# Mutation questions on a binder for a SPOR domain

The target is the SPOR domain-containing protein from Stutzerimonas balearica.

Target sequence: APAPAPQASPAPTVTVAPRPVAAPSRDSTVSSAAQSWYSQQPGSRYLVQVVGTRAEKNAKALVQEYGGEFRYFVKNHQGKPLYVVTYGSFASRAQAVDAVKELPAKLQAGKPWVRSFSSVQGEIRSAQ

Starting binder sequence: MSIRDILRYFGGRYYPLVMRLFRLLRRRKRQRGPSEEEEERFQDEVNELAAAFEENGMGLTEFLELRAAMEEALE

Modelled complex:
């Protein structure tokens, strides 16, 4: 009597290989994405520069506190990183000047500086 | 708030930095029609002072409050 008994040998493919290699370049795109936003703006537009800080967490805290149109970028200032907090993107200098008047009073008292995006884009390129 | 009150509140530890900021802001208020280059230099000097205050333990919000009080005192 024929007895077809197929033998299925399970191939052990379990391989435990600890891989301590990280891929941090992908995970650090948050800063790159923030810088990309500034680079995507037409250079002829204007923004409002609010304040610079040496501590990135302080720039983050300010942006989180006020929300909305606030962002920051990093530039090389005297050989060290400086994190610059900005507000908005405006089609004209006059619109940016008007937007200063809408900022919280303590930020207005700091005499925010209206700048072109082309100027900021140059600083971002120099910081890479 | 007066300059005297500012110095009392922020203490002697910040005195040289507070005086540098005061002189910078006072000089700026006397300046008429600054050029683009003068504006950039002023902004760089303000950023330098903010950084110096941070190195000495003053947070960014505290610096902005100091600047605002000093602008008011210069009025």
């Amino acid at each position: 009597a024929p007895a077809p008994a197929p033998q299925a040998s399970p191939a052990p493919t379990v391989t435990v290989a600890p891989r301590p290699v990280a891929a941090p370049s992908r995970d650090s795109t948050v800063s790159s994405a923030a810088q990309s936003w500034y680079s995507q703006q037409p250079g002829s537009r204007y923004l409002v520069q609010v304040v610079g800080t040496r501590a990135e967490k302080n720039a983050k805290a300010l942006v989180q506190e006020y929300g909305g149109e606030f962002r920051y970028f990093v530039k090389n200032h005297q050989g060290k990183p400086l994190y610059v907090v900005t507000y908005g993107s405006f089609a004209s200098r006059a619109q940016a000047v008007d937007a200063v008047k809408e900022l919280p009073a303590k930020l207005q008292a700091g005499k925010p500086w209206v700048r072109s995006f082309s100027s900021v884009q140059g600083e971002i390129r120099s910081a890479q | 708030m007066s300059i005297r009150d500012i110095l009392r509140y922020f203490g002697g530890r910040y005195y040289p930095l507070v005086m540098r900021l005061f002189r910078l802001l006072r000089r700026r208020k006397r300046q008429r029609g600054p050029s683009e280059e003068e504006e950039e230099r002023f902004q760089d000097e303000v950023n330098e002072l903010a950084a110096a205050f941070e190195e000495n333990g003053m947070g960014l919000t505290e610096f902005l409050e100091l600047r605002a009080a000093m602008e008011e005192a210069l009025e």

Nothing here has been measured: the structures are computed, and each verdict on binding is a prediction drawn from a modelled interface.

Variant 1. The reference, meaning the best design so far, is at first the starting binder. Its Thr61 sits on helix 4, where T61R swaps a small polar side chain for a long, positively charged one. What does that do?
Result: The variant far outperforms the reference in silico and becomes the new reference. Thr61 only grazes the target's Lys106, whereas Arg61 forms a salt bridge with the target's Glu65. Opposite charges probably help here, though the whole pose also shifts and the binder's Leu64 newly touches the target's Leu62.

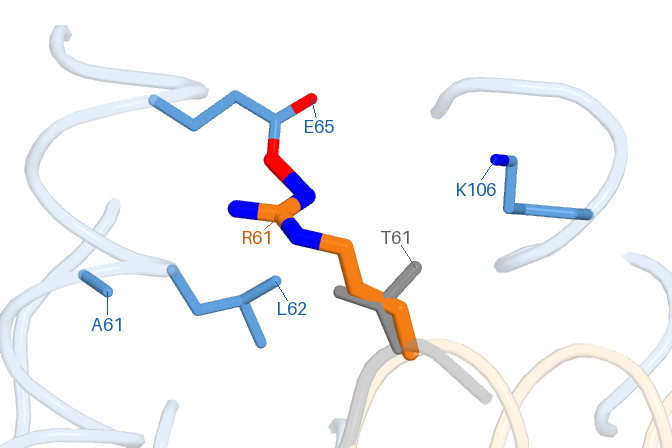
Close-up of T61R, with the old side chain in gray, the new one in orange and the target's Ala61, Leu62, Glu65 and Lys106 in blue. Here and below, any dashes link polar atoms that lie close in one sampled model; the text follows the consensus of the predictions, so the two can differ.

Variant 2. Now four mutations arrive together: Q43R/D44E/E48S on helix 3 and R61G on helix 4. Can the interface absorb them all?
Result: It underperforms by a wide margin in silico, so the reference stays. In the reference, Gln43 rests against the target's Trp113, Asp44 against His77, and Glu48 hydrogen-bonds to Gln78, while Arg61 holds its salt bridge. The model places none of the four replacements reliably. Glycine has no side chain to keep that salt bridge, but the group cannot show which mutation does the harm.

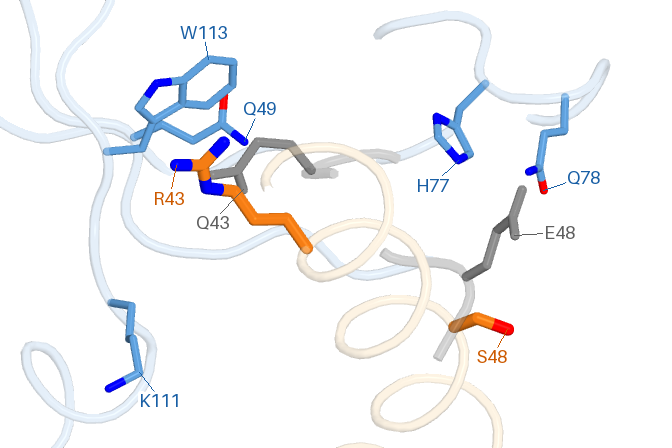
Close-up of Q43R and E48S, with the target's Gln49, His77, Gln78, Lys111 and Trp113.

Variant 3. Leu60 is a greasy residue on helix 4. Would a histidine, ring-shaped and more polar, serve in its place, as in L60H?
Result: Far worse than the reference in silico, and L60H is not kept. Leu60 touches the target's Val51, Thr53 and Asn58; His60 keeps only Asn58. The binder's Leu64 also loses its contacts with the target's Leu62 and Leu107. A likely reason is that a polar ring replaces the greasy side chain that met Val51.

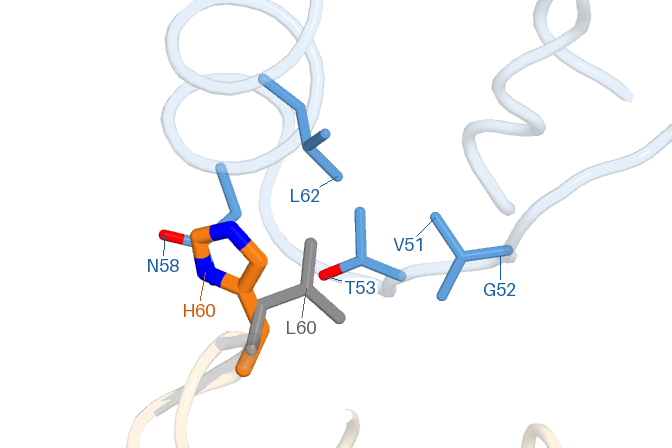
Close-up of L60H, with the target's Val51, Gly52, Thr53, Asn58 and Leu62.

Variant 4. On helix 3, E39D keeps the negative charge but shortens the side chain. Does the lost length matter?
Result: The variant performs about as well as the reference in silico, which is retained. Both Glu39 and Asp39 rest against the target's Trp113, so the shorter acid seems to do much the same job. The binder's Asn47 also picks up a hydrogen bond to the backbone of the target's Gly52, without a visible gain in the prediction.

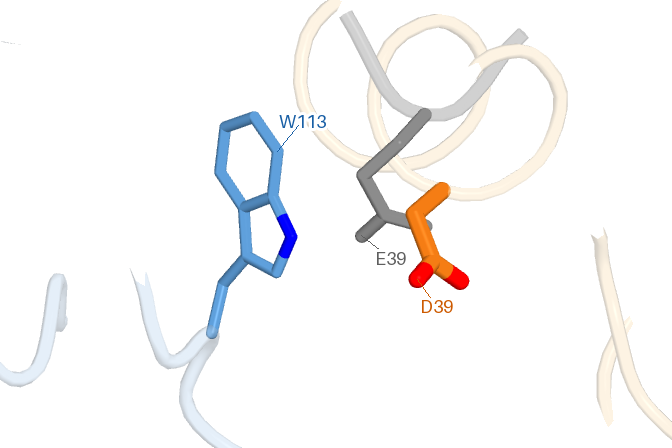
Close-up of E39D beside the target's Trp113.

Variant 5. Back at position 60, L60N brings in a side chain close to leucine in size, but polar. Is similar size enough?
Result: No; the variant falls far behind the reference in silico and is dropped. Leu60's contacts with the target's Val51, Thr53 and Asn58 give way to an asparagine with no dependable modelled position. Since His60 also fares badly, polarity at this spot is the likely problem.

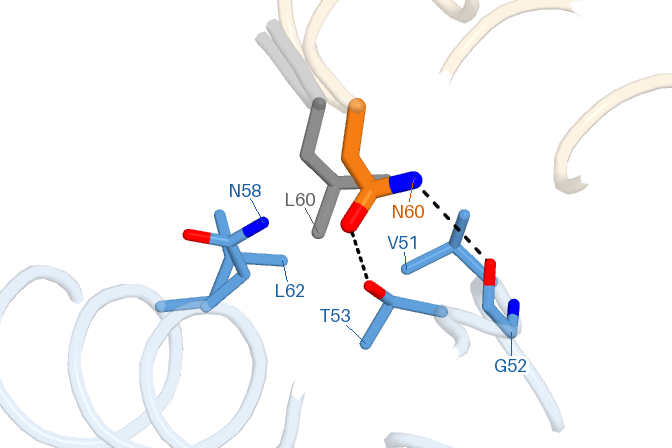
Close-up of L60N, with the target's Val51, Gly52, Thr53, Asn58 and Leu62.

Variant 6. Glu54, on helix 3, carries a negative charge. What if E54K reverses it?
Result: The variant underperforms the reference severely in silico, and Glu54 stays. That glutamate hydrogen-bonds to the target's Thr53 and to the backbone of the target's Arg54. Lys54 cannot be placed with confidence. Putting a positive charge close to the target's Arg54 is a plausible cause.

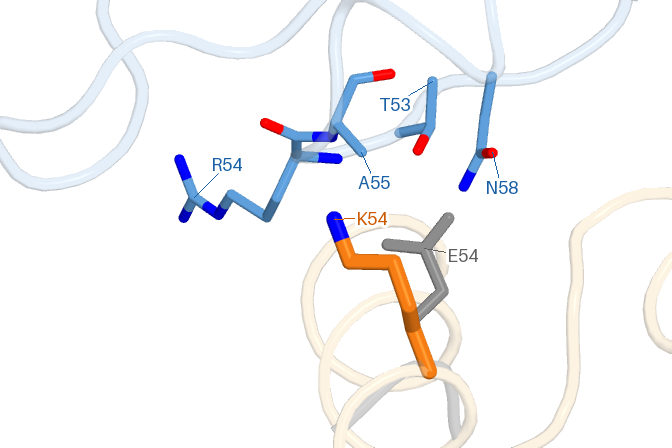
Close-up of E54K, laid onto the earlier design's pose, with the target's Thr53, Arg54, Ala55 and Asn58.

Variant 7. Four mutations again: E39G on helix 3, and L60E/F63I/E65R on helix 4. How does the set fare?
Result: In silico it trails the reference by a long way, and none of the four is adopted. The reference has Glu39 against the target's Trp113, Leu60 against Val51, Thr53 and Asn58, and the binder's Glu65 in a salt bridge with the target's Lys106; Phe63 has no steady contact. All four new residues lack a trustworthy position. Both a charge at position 60 and a reversed charge facing Lys106 look unfavorable, but their shares cannot be separated.

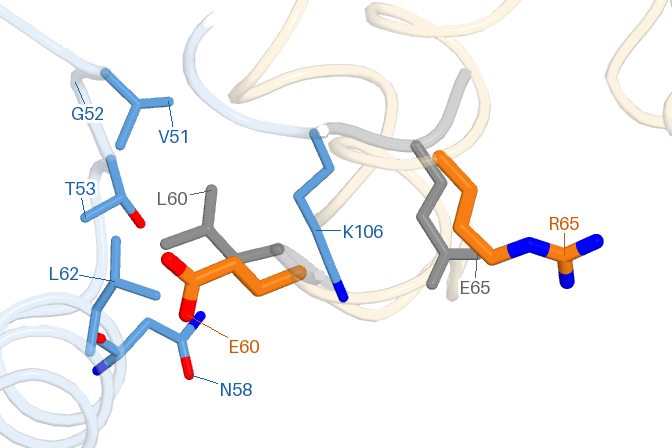
Close-up of L60E and E65R, laid onto the earlier design's pose, with the target's Val51, Gly52, Thr53, Asn58, Leu62 and Lys106.

Variant 8. Could a different greasy side chain work at position 60? Here L60M comes with N47R on helix 3 and E71D/E72Q on helix 4.
Result: The combination is far weaker than the reference in silico and is set aside. Before the change, Asn47 touches the target's Leu82, Leu60 holds its usual three neighbors, Glu71 lies against Ala109 and Lys111, and Glu72 only brushes Ala109. Afterward none of the four is placed reliably. Methionine is greasy too, so this result says little about Met60 by itself.

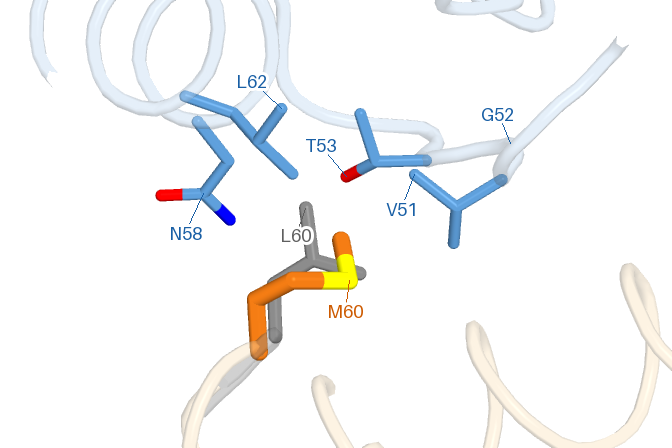
Close-up of L60M, with the target's Val51, Gly52, Thr53, Asn58 and Leu62.

Variant 9. Does a large aromatic residue at position 47 pay off? N47Y is combined with V46E on helix 3 and E65R/L66I on helix 4.
Result: Taken together, these mutations far underperform the reference in silico, which remains in place. Tyr47 actually gains contacts: a hydrogen bond to the target's Gln49, and touches on Val51 and Gly52 besides Leu82. Elsewhere, Arg65 replaces a salt bridge with like charge near the target's Lys106, a likely penalty. The binder's Glu48 loses Gln78, and Glu54 loses its packing on Thr53. Positions 46 and 66 make no steady contact before or after.

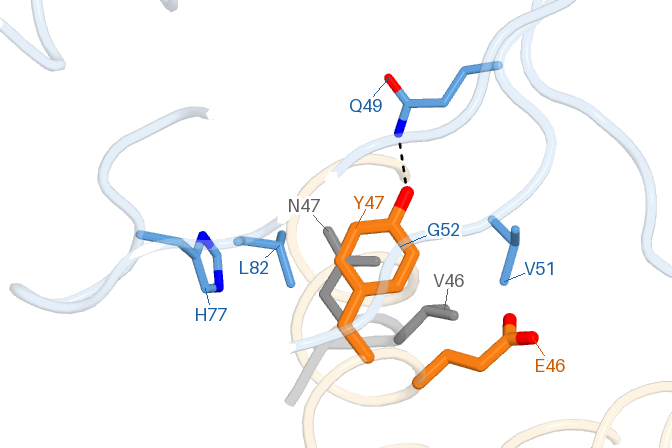
Close-up of N47Y and V46E, with the target's Gln49, Val51, Gly52, His77 and Leu82.

Variant 10. Glu36 lies on helix 3 and has no steady contact with the target. Is E36K, a charge reversal, therefore harmless?
Result: Not according to the prediction: the variant underperforms the reference in silico, and Glu36 is kept. Lys36 makes no steady contact either, so the modelled contacts do not explain the drop.

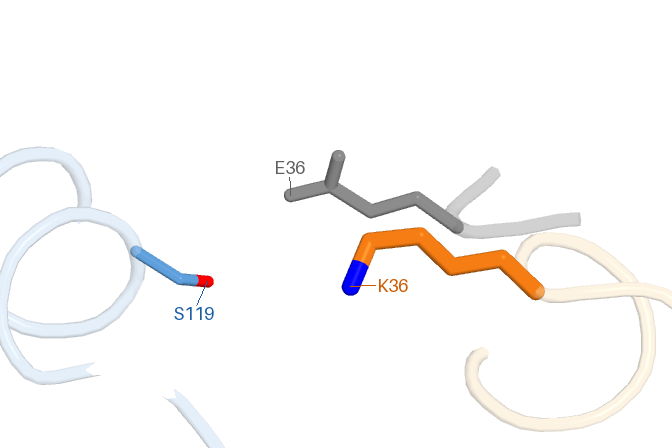
Close-up of E36K, with the target's Ser119.

Variant 11. E54Q returns to position 54 with a side chain of nearly the same size that can still hydrogen-bond but has no charge. Is that sufficient?
Result: Again the variant lands far below the reference in silico, so Glu54 remains. Its hydrogen bonds to the target's Thr53 and to the backbone of Arg54 have no reliable counterpart, because Gln54 is not confidently placed. With lysine and glutamine both faring badly, the negative charge itself probably matters.

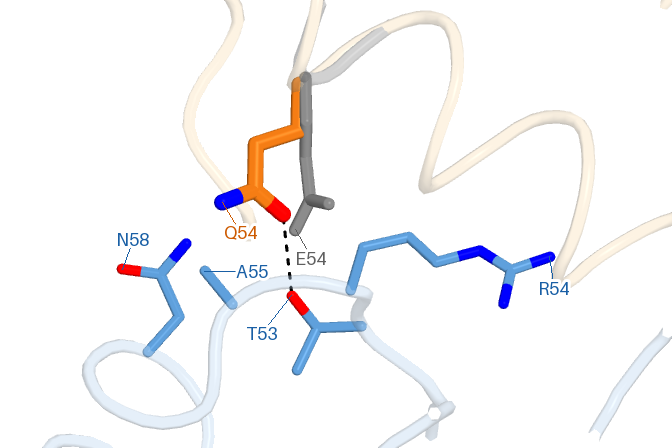
Close-up of E54Q, with the target's Thr53, Arg54, Ala55 and Asn58.

Variant 12. Asp44 sits on helix 3. D44E preserves its charge and adds length; is the swap neutral, as the reverse swap is at position 39?
Result: Here the variant underperforms the reference in silico, and Asp44 is retained. Asp44 and Glu44 both rest against the target's His77, so the listed contacts barely distinguish them. The extra length may simply fit less well.

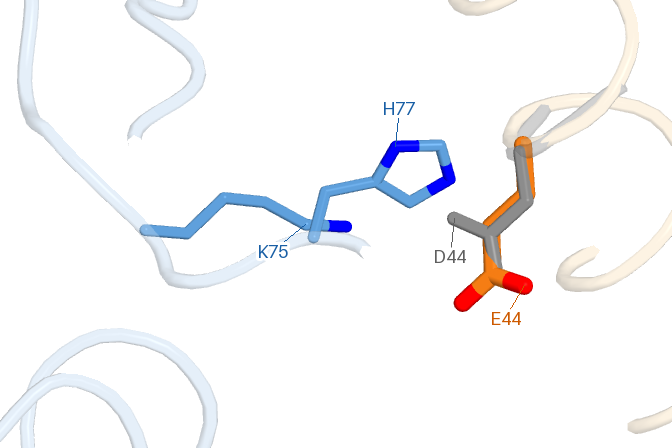
Close-up of D44E, with the target's Lys75 and His77.

Variant 13. Two tyrosines enter helix 4 through L64Y/A68Y, while D44N/E48S alter helix 3. Do more polar groups and more aromatic surface help?
Result: As a set they far underperform the reference in silico and are rejected. Asn44 hydrogen-bonds to the target's Lys75 and, through its own backbone, to His77; Ser48 hydrogen-bonds to His77 and Gln78. But Tyr64 keeps only Val51, where Leu64 also touched Leu62 and Leu107. Tyr68 still touches Ala109, as Ala68 did. New salt bridges from the binder's Glu55 to Lys80 and Glu71 to Lys111 do not rescue the prediction. Tyrosine's bulk may be a burden, though the group hides the culprit.

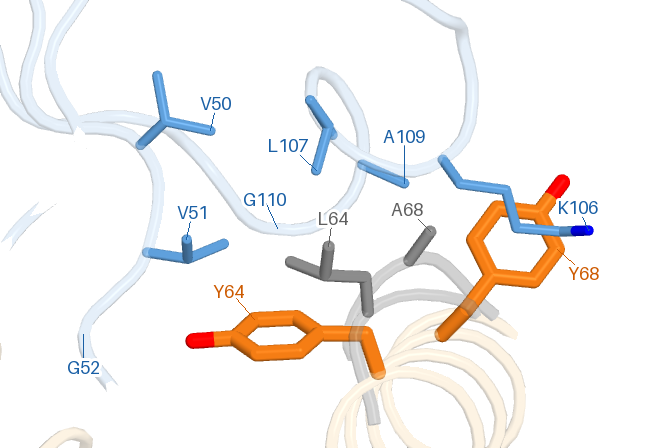
Close-up of L64Y and A68Y, with the target's Val50, Val51, Gly52, Lys106, Leu107, Ala109 and Gly110.

Variant 14. R67I, on helix 4, trades a charged side chain for a greasy one. Does the interface welcome it?
Result: It underperforms in silico, and the reference keeps Arg67. The arginine hydrogen-bonds to the backbone of the target's Gly110; Ile67, whose side chain cannot hydrogen-bond, only skims Ala109 and Gly110. Leu64 also loses Val51, Leu62 and Leu107. New hydrogen bonds from Gln43 and Asn47 to the target's backbone, at Lys111 and Gly52, do not make up the difference.

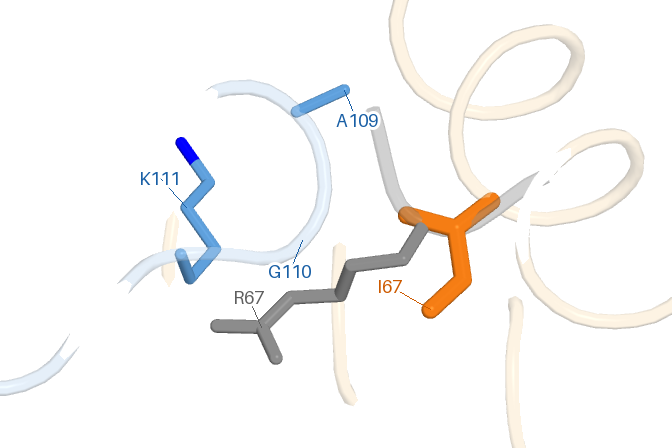
Close-up of R67I, with the target's Ala109, Gly110 and Lys111.

Variant 15. What does E48S do by itself on helix 3, replacing a long acid with a small, neutral, polar side chain?
Result: The variant outperforms the reference by a large margin in silico, and Ser48 is carried forward. Glu48 hydrogen-bonds to the target's Gln78 and lies against it; Ser48 hydrogen-bonds to both His77 and Gln78. The neighboring Asn47 also comes to touch His77. A compact polar group seems to suit this polar patch.

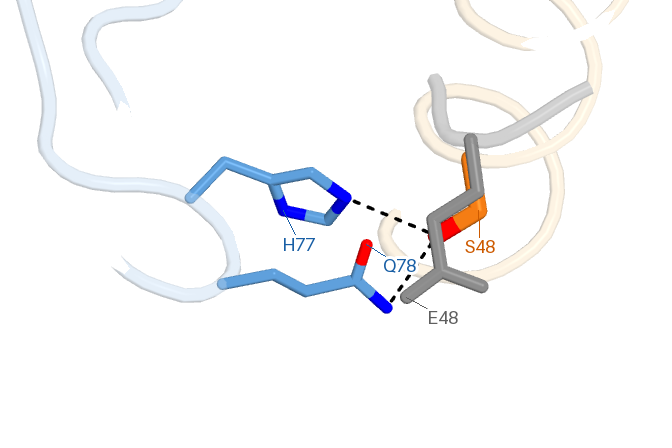
Close-up of E48S, with the target's His77 and Gln78.

Variant 16. Is it arginine in particular that position 61 needs, or just positive charge? R61K tests this on helix 4.
Result: The two perform about equally in silico, and the reference keeps Arg61. Lys61 holds the same salt bridge with the target's Glu65, which suggests that positive charge is the main requirement. The binder's Glu71 loses a touch on Gly110, with little apparent effect.

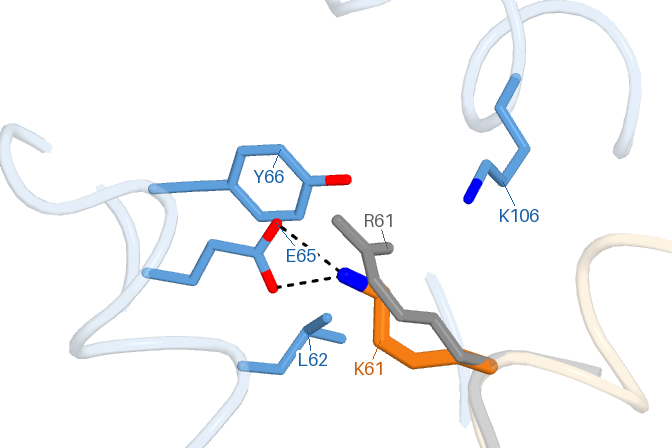
Close-up of R61K, with the target's Leu62, Glu65, Tyr66 and Lys106.

Variant 17. E40R reverses a charge on helix 3. Does it tip the balance?
Result: Hardly; in silico the variant is level with the reference, which is unchanged. Glu40 rests against the target's Trp113. Arg40 instead forms a salt bridge with Glu123 but comes near the like-charged Arg115, so gain and cost may roughly cancel.

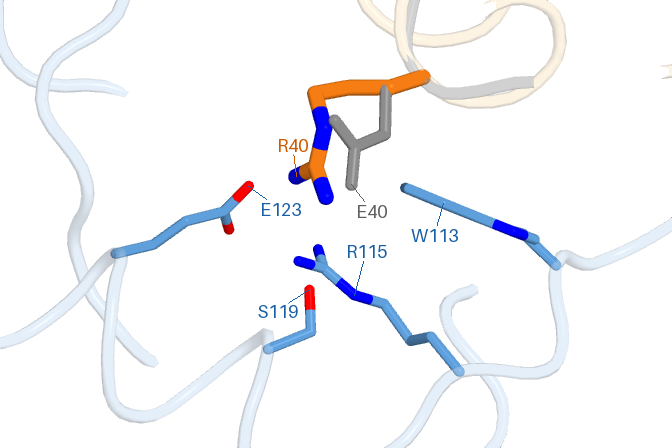
Close-up of E40R, with the target's Trp113, Arg115, Ser119 and Glu123.

Variant 18. Finally for E40R, what if it comes with I3L on helix 1, N47L on helix 3 and L64I on helix 4?
Result: Together the four outperform the reference in silico, and all are carried forward. Leu47 touches the target's His77 and Leu82, just as Asn47 did, and a greasy side chain plausibly suits Leu82 better. Ile64 keeps Val51, Leu62 and Leu107 and adds Lys106. Arg40 now lies against Trp113, and Glu71 gains a salt bridge with Lys111. Position 3 has no steady contact. The credit belongs to the set, not to any one member.

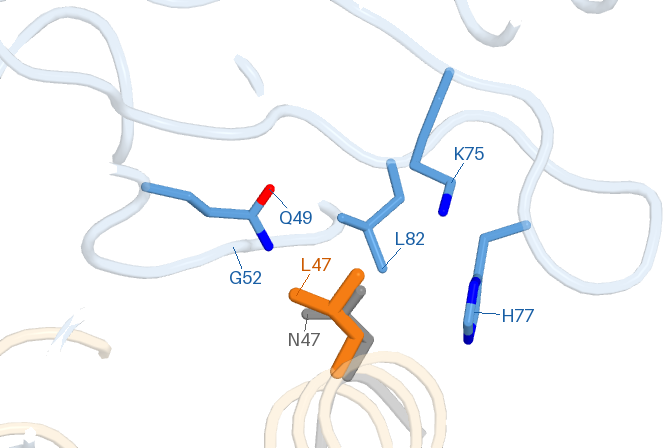
Close-up of N47L, with the target's Gln49, Gly52, Lys75, His77 and Leu82.

This last reference is the best design overall, and it far outperforms the starting binder in silico. It carries I3L/E40R/N47L/E48S/T61R/L64I.

Best design sequence: MSLRDILRYFGGRYYPLVMRLFRLLRRRKRQRGPSEEEERRFQDEVLSLAAAFEENGMGLREFIELRAAMEEALE

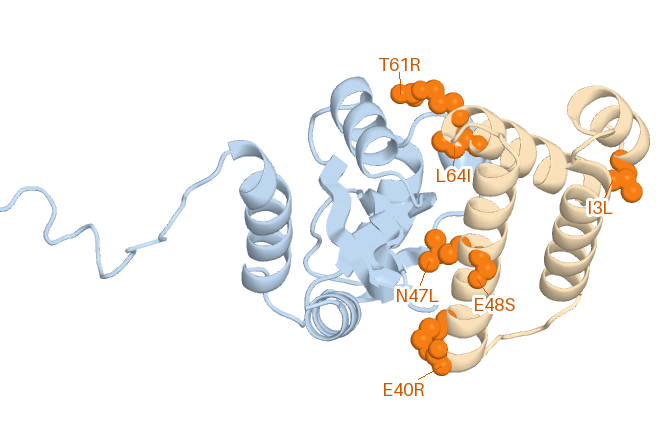
The whole modelled complex, with the target in pale blue, the binder in pale orange and the side chains that differ from the start shown as orange spheres.

What does this target want from a binder? The predictions favor a greasy core on helix 4. Leucine at position 60 meets Val51, Thr53 and Asn58, and polar replacements there fare badly. Leucine or isoleucine serves at position 64, while tyrosine appears only in a failing group.

Around that core, charge should complement the target. The predictions favor arginine or lysine at position 61, facing the target's Glu65, and glutamate at position 54, near Thr53 and Arg54, where even neutral glutamine does poorly. Glutamate at position 65 pairs with Lys106; arginine there occurs only in failing groups, so the warning is reasonable but not isolated. Arginine at position 67 is favored over isoleucine for its hydrogen bond to Gly110's backbone.

On helix 3, small, polar serine suits position 48 beside His77 and Gln78, and aspartate is preferred to glutamate at position 44. Leucine at position 47 is promising beside Leu82, but was tested only in company. Near Trp113 there is more freedom: position 39 accepts either acid, and position 40 accepts glutamate or arginine. Above all, the predictions advise against polar groups at position 60 and against losing the negative charge at position 54.